User: How can a nanobody grip a mostly helical surface where greasy side chains lie among charged ones? The target is 4a-hydroxytetrahydrobiopterin dehydratase from a Deltaproteobacteria bacterium.

Target sequence: MQKTSDIDAMTTLTVSRDGLTREELAHELQLLGKRWSVVSGELRLELLGTMAKTGMVAAFAGALAEEINHHPRILLEYAGLRLMVHTQDATTVTVMDLVYAARLEQWLRSNTWPEKR

Starting nanobody: QVQLVESGGGLVQAGGSLKVSCAASGRTFSNYAMAWFRQAPGKEREFVSGINSDGSTYYADSVKGRFTISRDNTKNTVSLQMDSLKPEDTAVYYCAAFLSRRVPISDPELALYWGQGTQVTVSS

Modelled complex:
Amino acid sequence: MQKTSDIDAMTTLTVSRDGLTREELAHELQLLGKRWSVVSGELRLELLGTMAKTGMVAAFAGALAEEINHHPRILLEYAGLRLMVHTQDATTVTVMDLVYAARLEQWLRSNTWPEKR
Amino acid sequence: QVQLVESGGGLVQAGGSLKVSCAASGRTFSNYAMAWFRQAPGKEREFVSGINSDGSTYYADSVKGRFTISRDNTKNTVSLQMDSLKPEDTAVYYCAAFLSRRVPISDPELALYWGQGTQVTVSS
């Protein structure tokens, strides 16, 4: 990795813990798709499926959490999976919540739950 | 709903040129910062070049002066023109999208969306 002024300038940009604006959230939630919602300031994923399939989702969700150091709560039940991601001390959805959700959704579409039209 | 698809990779001789492109699906491509990363076998994925939503461009030192990033918000594409290619440029090149001006786009862990990659091979 280079130690250039361009890269140094970009690395000084601090990831904001402030919430997304209402407009940002509405836009990005629409792009995430129908299986995502905002409930009580958290991004929530709902998946229906066998525990074998949702268990694979949970395994990836854990690996992603470690990769970006942002961790959800995951409920694995016989009928499906519910995942909730939020940022401690935030009152609304943050950039890091969104990064987590977008990465998980992209994986879902590519591997296990392709978006149905 | 954002999908990123890279194209344009291939085999080229050292000193040659190649252009890789990334097509984005989705309504608001213009709101994202876009970046190219590359990964050679056995190495970590590294930042190559980025372009913010306002058109500002950034380059790793190893490619500055040889590579040119551009975006076309009408066609929802970002492109990387690679000139004076060297064997050490051999890698899989990945397109990534970031929430503009909220995160450093040189950090691959903060990308919202990734493409699947396109192979660039520079023979000596």

Model: It has to cover nonpolar surface without stranding polar groups away from water or a partner. All structures and binding outcomes here are predictions from modeled complexes, not measurements. Numbering runs sequentially along each chain, with no antibody scheme.

User: In the binder's CDR3, R102 forms a salt bridge with target E24, hydrogen-bonds to the backbone of G19 and rests against V95. What does R102I do?

Model: It is predicted to destabilize the complex severely. The model finds no reliable placement for the binder, so new contacts are unknown. Isoleucine gives up the polar interactions, and its branch next to the backbone may suit this loop poorly.

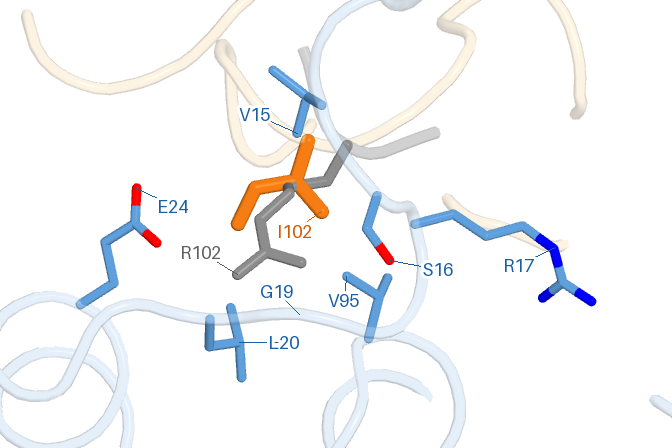
R102I near target G19, E24 and V95, with the old side chain gray, the new one orange and target residues blue. Dashes in these pictures mark polar contacts in a single prediction; some don't hold up in repeat predictions, and the text doesn't count them.

User: And R102H, replacing the same arginine beside target G19, E24 and V95?

Model: Expected affinity is about unchanged, so the parent sequence stays. Histidine hydrogen-bonds to target E24, makes a backbone hydrogen bond with S16 and lies against S16, L20 and V95. Binder R101 picks up a salt bridge to E24, probably compensating, and binder Q1 gains a hydrogen bond to target R109.

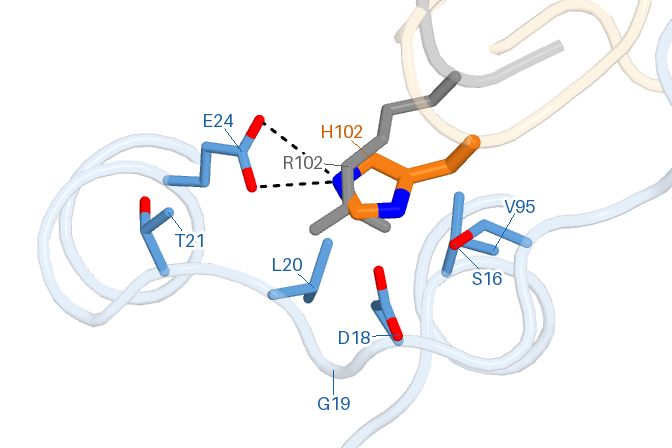
R102H with target S16, L20, E24 and V95.

User: Binder P104, also in CDR3, only grazes target T11, L13 and V15. How does P104M fare?

Model: This design is less likely to bind, by the model, and has no dependable docking arrangement. Proline restricts the backbone, so it may hold the loop in a shape that flexible methionine does not.

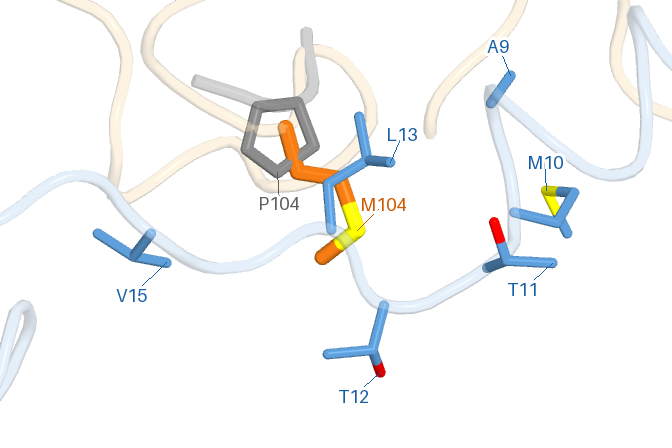
P104M with target T11, L13 and V15.

User: What if R102Y puts a tyrosine in place of the arginine that bridges to target E24?

Model: It is expected neither to help nor to hurt, and is not kept. Tyrosine merely brushes target T14, V15 and S16. Again binder R101 takes up E24 and Q1 bonds to target R109, while binder S106 meets target I7. The charge at 102 seems dispensable when a neighbor can stand in.

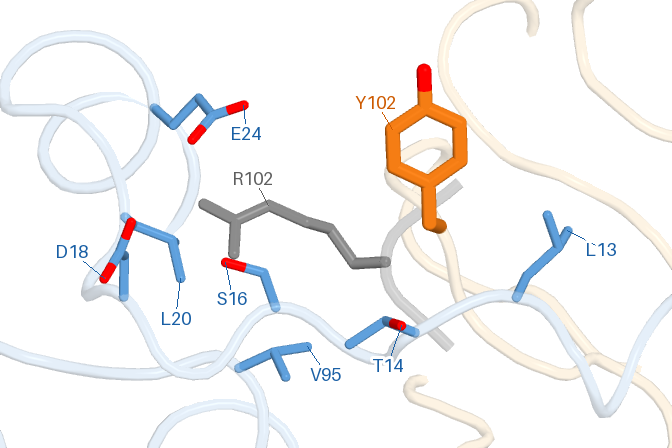
R102Y with target T14, S16 and E24.

User: Does R102T preserve what the arginine does at target G19, E24 and V95?

Model: The mutation is expected to reduce affinity, and the binder's position becomes uncertain. Threonine and isoleucine both branch at the beta carbon, unlike arginine, histidine and tyrosine. That suggests shape matters more than polarity here.

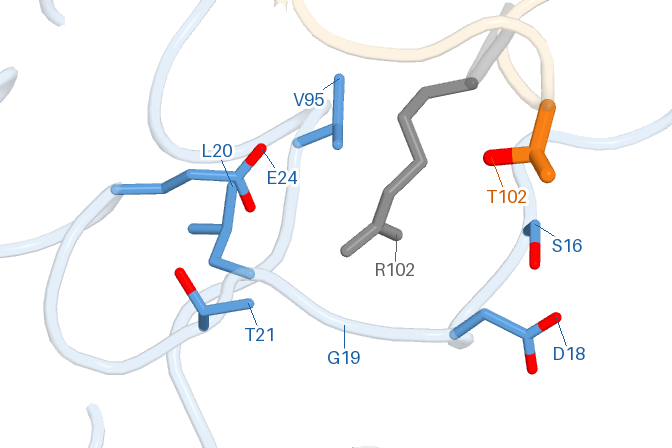
R102T with target G19, E24 and V95.

User: What about P104L, at the proline that skims target T11, L13 and V15?

Model: It is expected to hurt. Leucine does reach target M10, but that added nonpolar contact apparently cannot repay the loss of proline's compact, rigid ring.

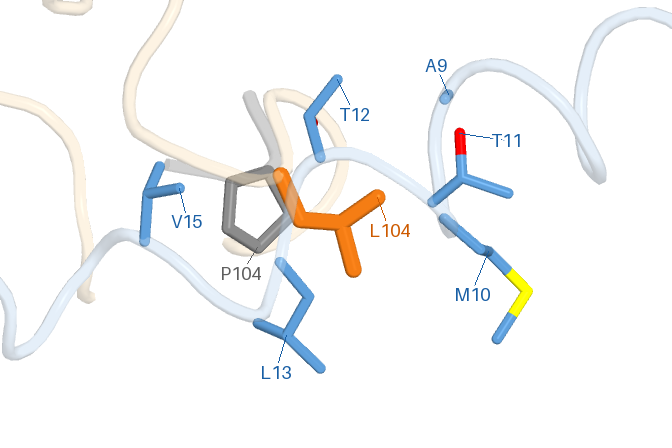
P104L with target M10, T11, L13 and V15.

User: Binder L112, late in CDR3, nestles against L98, V99 and A102 on a target helix. What happens with L112Y?

Model: The model makes binding far less likely and offers no trustworthy pose. The leucine probably fits this nonpolar patch closely, leaving little room for a broad ring with a hydroxyl.

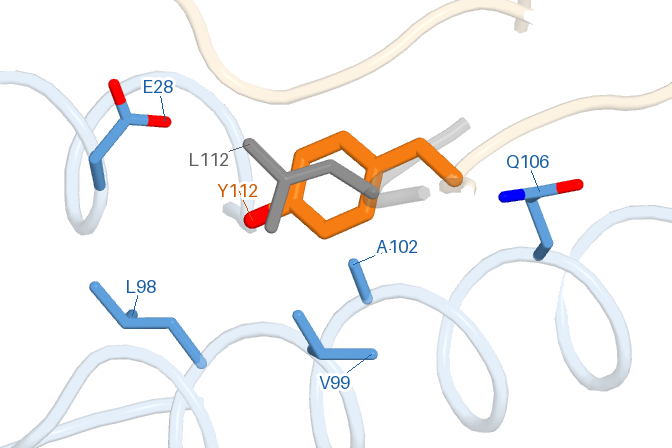
L112Y with target L98, V99 and A102.

User: In CDR1, binder Y32 leans on target E28 and hydrogen-bonds to it. What is the prediction for Y32R?

Model: Y32R is predicted to stabilize the complex greatly, and this design becomes the parent sequence. Arginine forms a salt bridge with E28, and the pose shifts. Binder R101 gains a salt bridge to target D18 and a hydrogen bond to the G19 backbone, binder Y58 meets target I7, and binder R102 loses its bridge to E24. Pairing a positive charge with the glutamate is the likely benefit, though the repositioning may contribute.

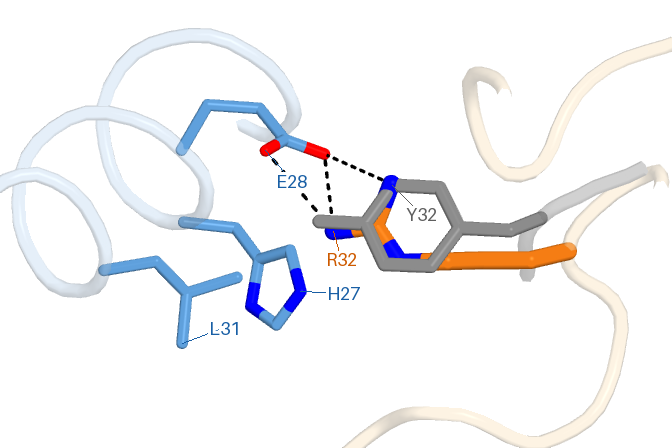
Y32R with target H27, E28 and L31.

User: On that parent sequence, what does L112N do to the leucine's hold on target L98, V99 and A102?

Model: A large drop in affinity is expected, with no convincing bound arrangement. Asparagine is fairly close to leucine in outline, but its amide would presumably shed water against side chains that offer no hydrogen bonds in return.

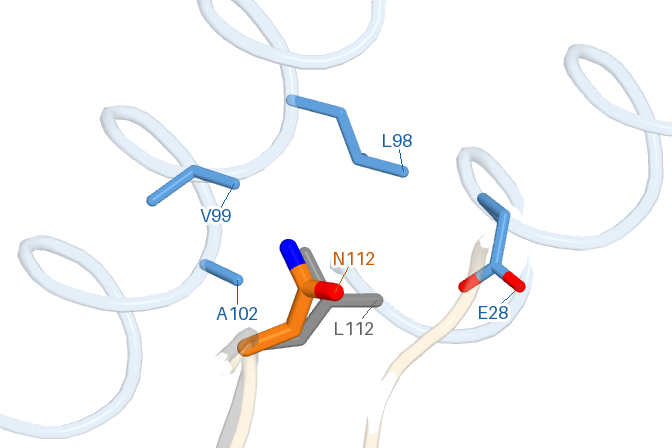
L112N laid onto the earlier design's pose, with target L98, V99 and A102.

User: Binder E109 in CDR3 now makes only glancing contact with target T12, M96, V99 and R103. How about E109I?

Model: This mutation is expected to enhance affinity, and it joins Y32R in the parent sequence. Isoleucine settles against target I68 and M96, while binder Y58 loses touch with target I7. A hydrocarbon side chain probably suits this greasy spot better than a carboxylate with no steady partner.

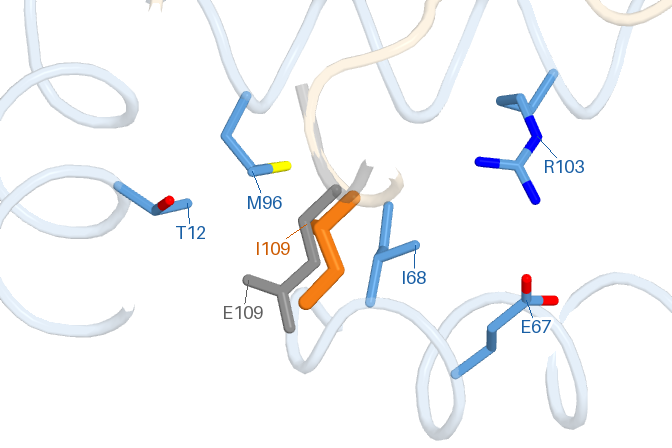
E109I with target T12, I68, M96 and R103.

User: Binder R101 in CDR3 forms salt bridges with target D18 and E24 and hydrogen-bonds to the G19 backbone. What follows from R101K?

Model: By the model, binding is about as likely as before, and the parent sequence keeps R101. Lysine makes no lasting contact, but binder R102 takes over the bridges to D18 and E24. The adjacent arginines seem able to cover for each other at this acidic patch.

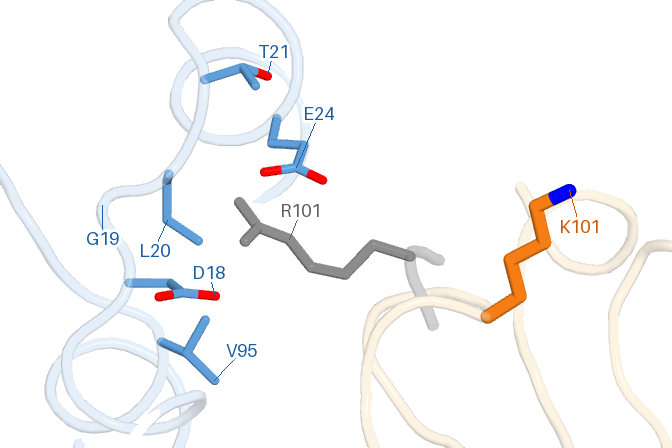
R101K with target D18, G19 and E24.

User: And L112K, where the leucine sits on target L98, V99 and A102?

Model: It is predicted to destabilize the complex sharply, and the model cannot place the binder with confidence. Lysine has a long hydrocarbon stem, but its charged tip would likely be costly to bury here.

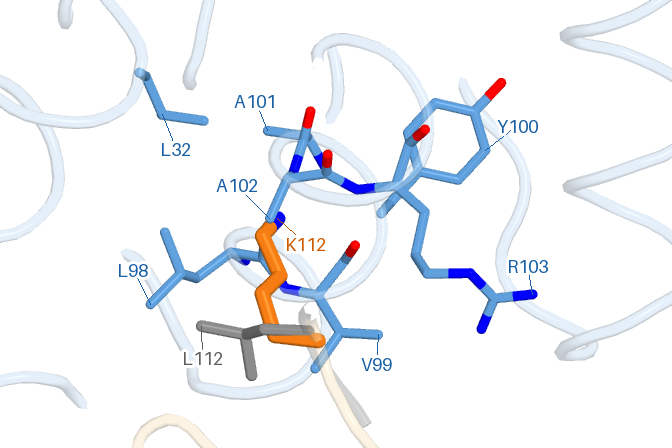
L112K laid onto the earlier design's pose, with target L98, V99 and A102.

User: Binder V103 in CDR3 rests on target V15. What does V103Y bring?

Model: The design is less likely to bind, by the model. Tyrosine touches target V95 as well as V15, and the pose moves. Binder Y58 and I105 meet target M10, and binder Q1 makes a backbone hydrogen bond with L31. However, binder R101 loses target D18 and G19, and binder D107 loses its hydrogen bond to T12. The ring may be bulky enough to push the loop off those polar partners.

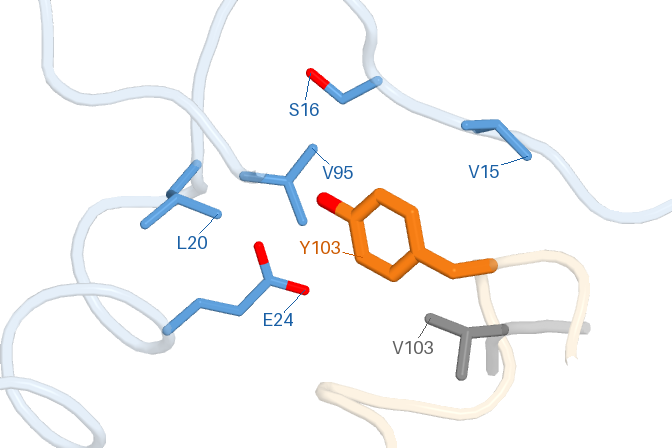
V103Y with target V15 and V95.

User: What about V103I, at that same contact with target V15?

Model: It is expected to help, and is carried into the parent sequence. Isoleucine still lies on V15, while binder S106 gains a hydrogen bond to target D8 and binder L110 meets target S16. The extra carbon may improve the fit while preserving valine's branching, though the contacts do not single out a cause.

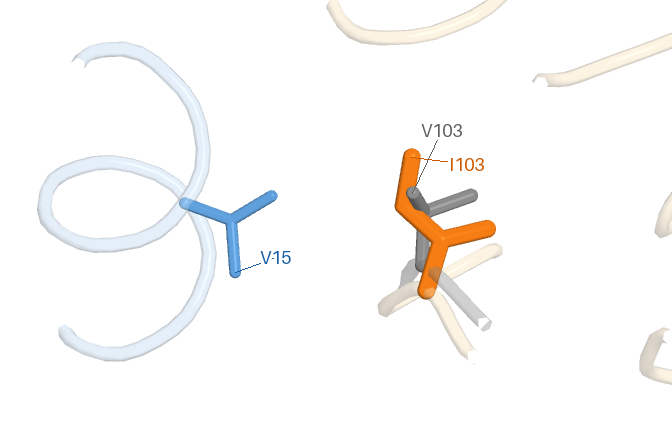
V103I with target V15.

User: Binder Y58 in CDR2 has no persistent target contact at this stage. Does Y58S matter?

Model: Predicted stability hardly changes, so Y58 stays. Serine makes no lasting contact either. The hydrogen bond from binder S106 to target D8 disappears, which suggests that neither it nor the tyrosine ring contributes much.

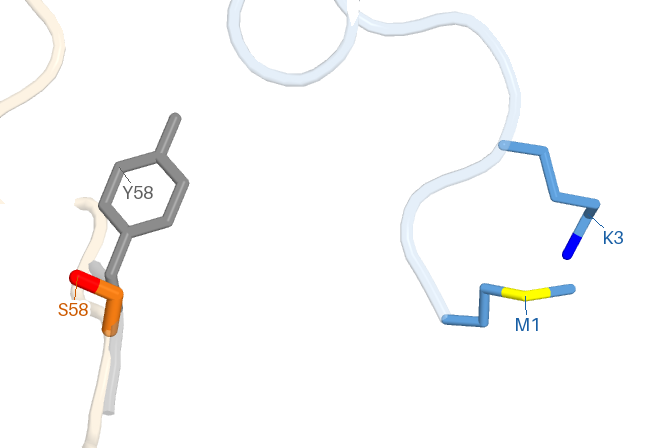
Y58S with target M1 and K3.

User: L112I swaps the leucine on target L98, V99 and A102 for its isomer. What is the outcome?

Model: It is expected to hurt badly, and no credible pose emerges. Size and greasiness are preserved, but the branch moves toward the backbone. Together with the tyrosine, asparagine and lysine results, this points to a need for leucine's particular shape as well as its nonpolar character.

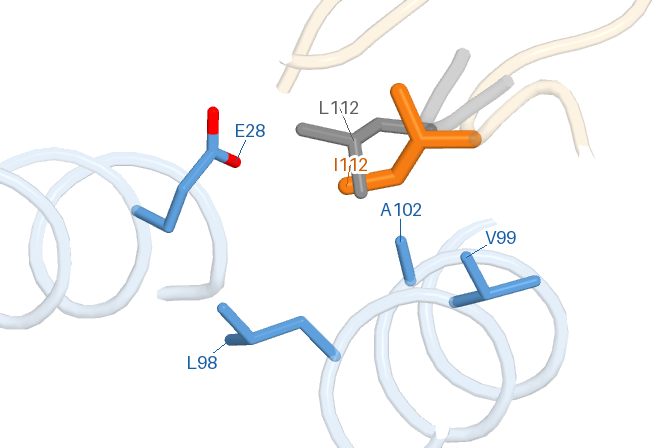
L112I with target L98, V99 and A102.

User: Binder R32 holds a salt bridge with target E28. What does R32N do?

Model: It is expected to reduce affinity steeply. Asparagine finds no stable partner, and the binder shifts. Binder R27 meets target L31, but binder T28 leaves H27 and binder S106 loses D8. Since neutral tyrosine also fares much worse than arginine, a positive charge long enough to reach E28 is probably what counts.

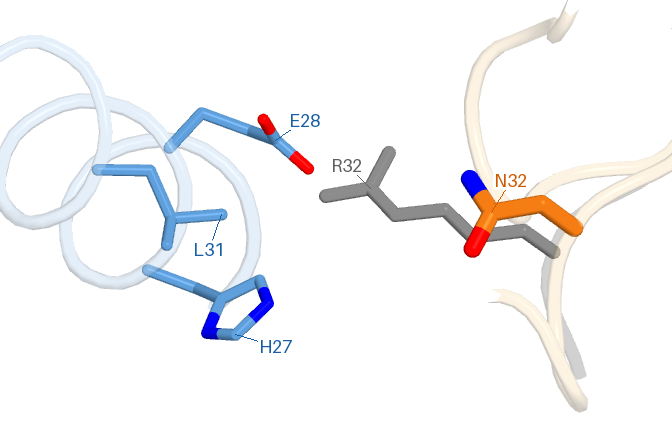
R32N with target H27, E28 and L31.

User: Binder P104 now sits against target T11 and V15. How does P104F compare?

Model: By the model, this design is much less likely to bind, and its placement is unresolved. Like methionine and leucine, phenylalanine adds bulk and removes proline's backbone constraint. Either change could disturb the loop, and these designs cannot separate the two.

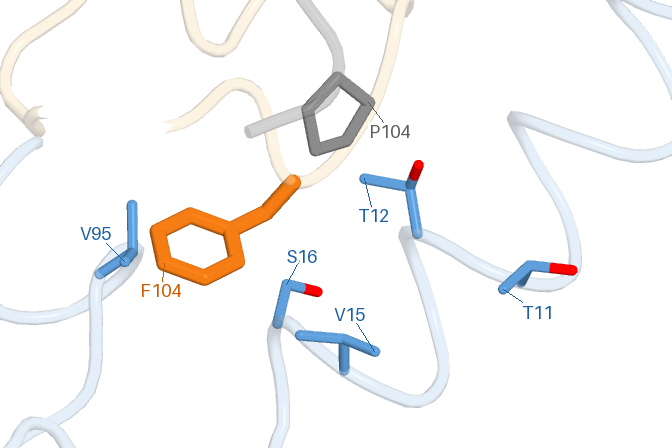
P104F with target T11, T12 and V15.

User: Which design comes out best overall?

Model: The one carrying Y32R, E109I and V103I. It is far more likely to bind than the starting nanobody, by the model, and its interface is predicted with confidence.

Final sequence: QVQLVESGGGLVQAGGSLKVSCAASGRTFSNRAMAWFRQAPGKEREFVSGINSDGSTYYADSVKGRFTISRDNTKNTVSLQMDSLKPEDTAVYYCAAFLSRRIPISDPILALYWGQGTQVTVSS

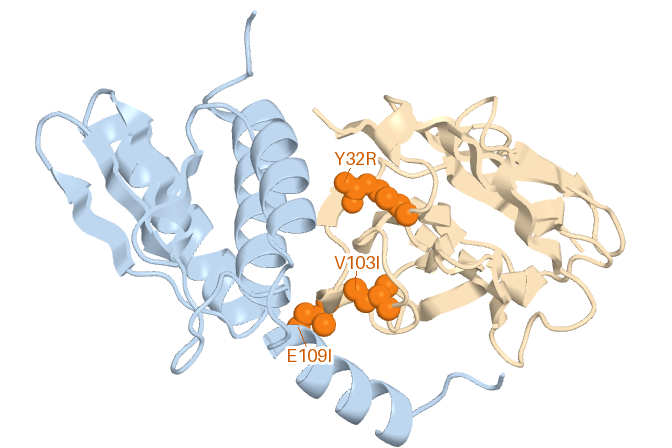
The whole final complex, with the target pale blue, the binder pale orange and side chains that differ from the start as orange spheres.

User: So what does this target want from a binder?

Model: The predictions favor a closely fitted nonpolar CDR3, supported by positive charges facing the target's acidic residues. Binder 112 favors leucine on target L98, V99 and A102, binder 109 favors isoleucine over glutamate against I68 and M96, and binder 103 favors isoleucine on V15. Proline at 104 lies against target T11 and V15 and probably shapes the loop. Binder L99 also covers target L20, V95 and L98, though its importance is untested.

On the polar side, the predictions favor arginine at binder 32 for target E28, the largest predicted gain. An arginine at either 101 or 102 appears able to serve the acidic patch at target D18 and E24, while binder 58 tolerates serine.

They argue against replacing L112, even with its isomer, and against larger nonpolar residues at 104, tyrosine at 103 and a neutral side chain at 32. Beta-branched residues at 102 are also disfavored, at least in the starting design.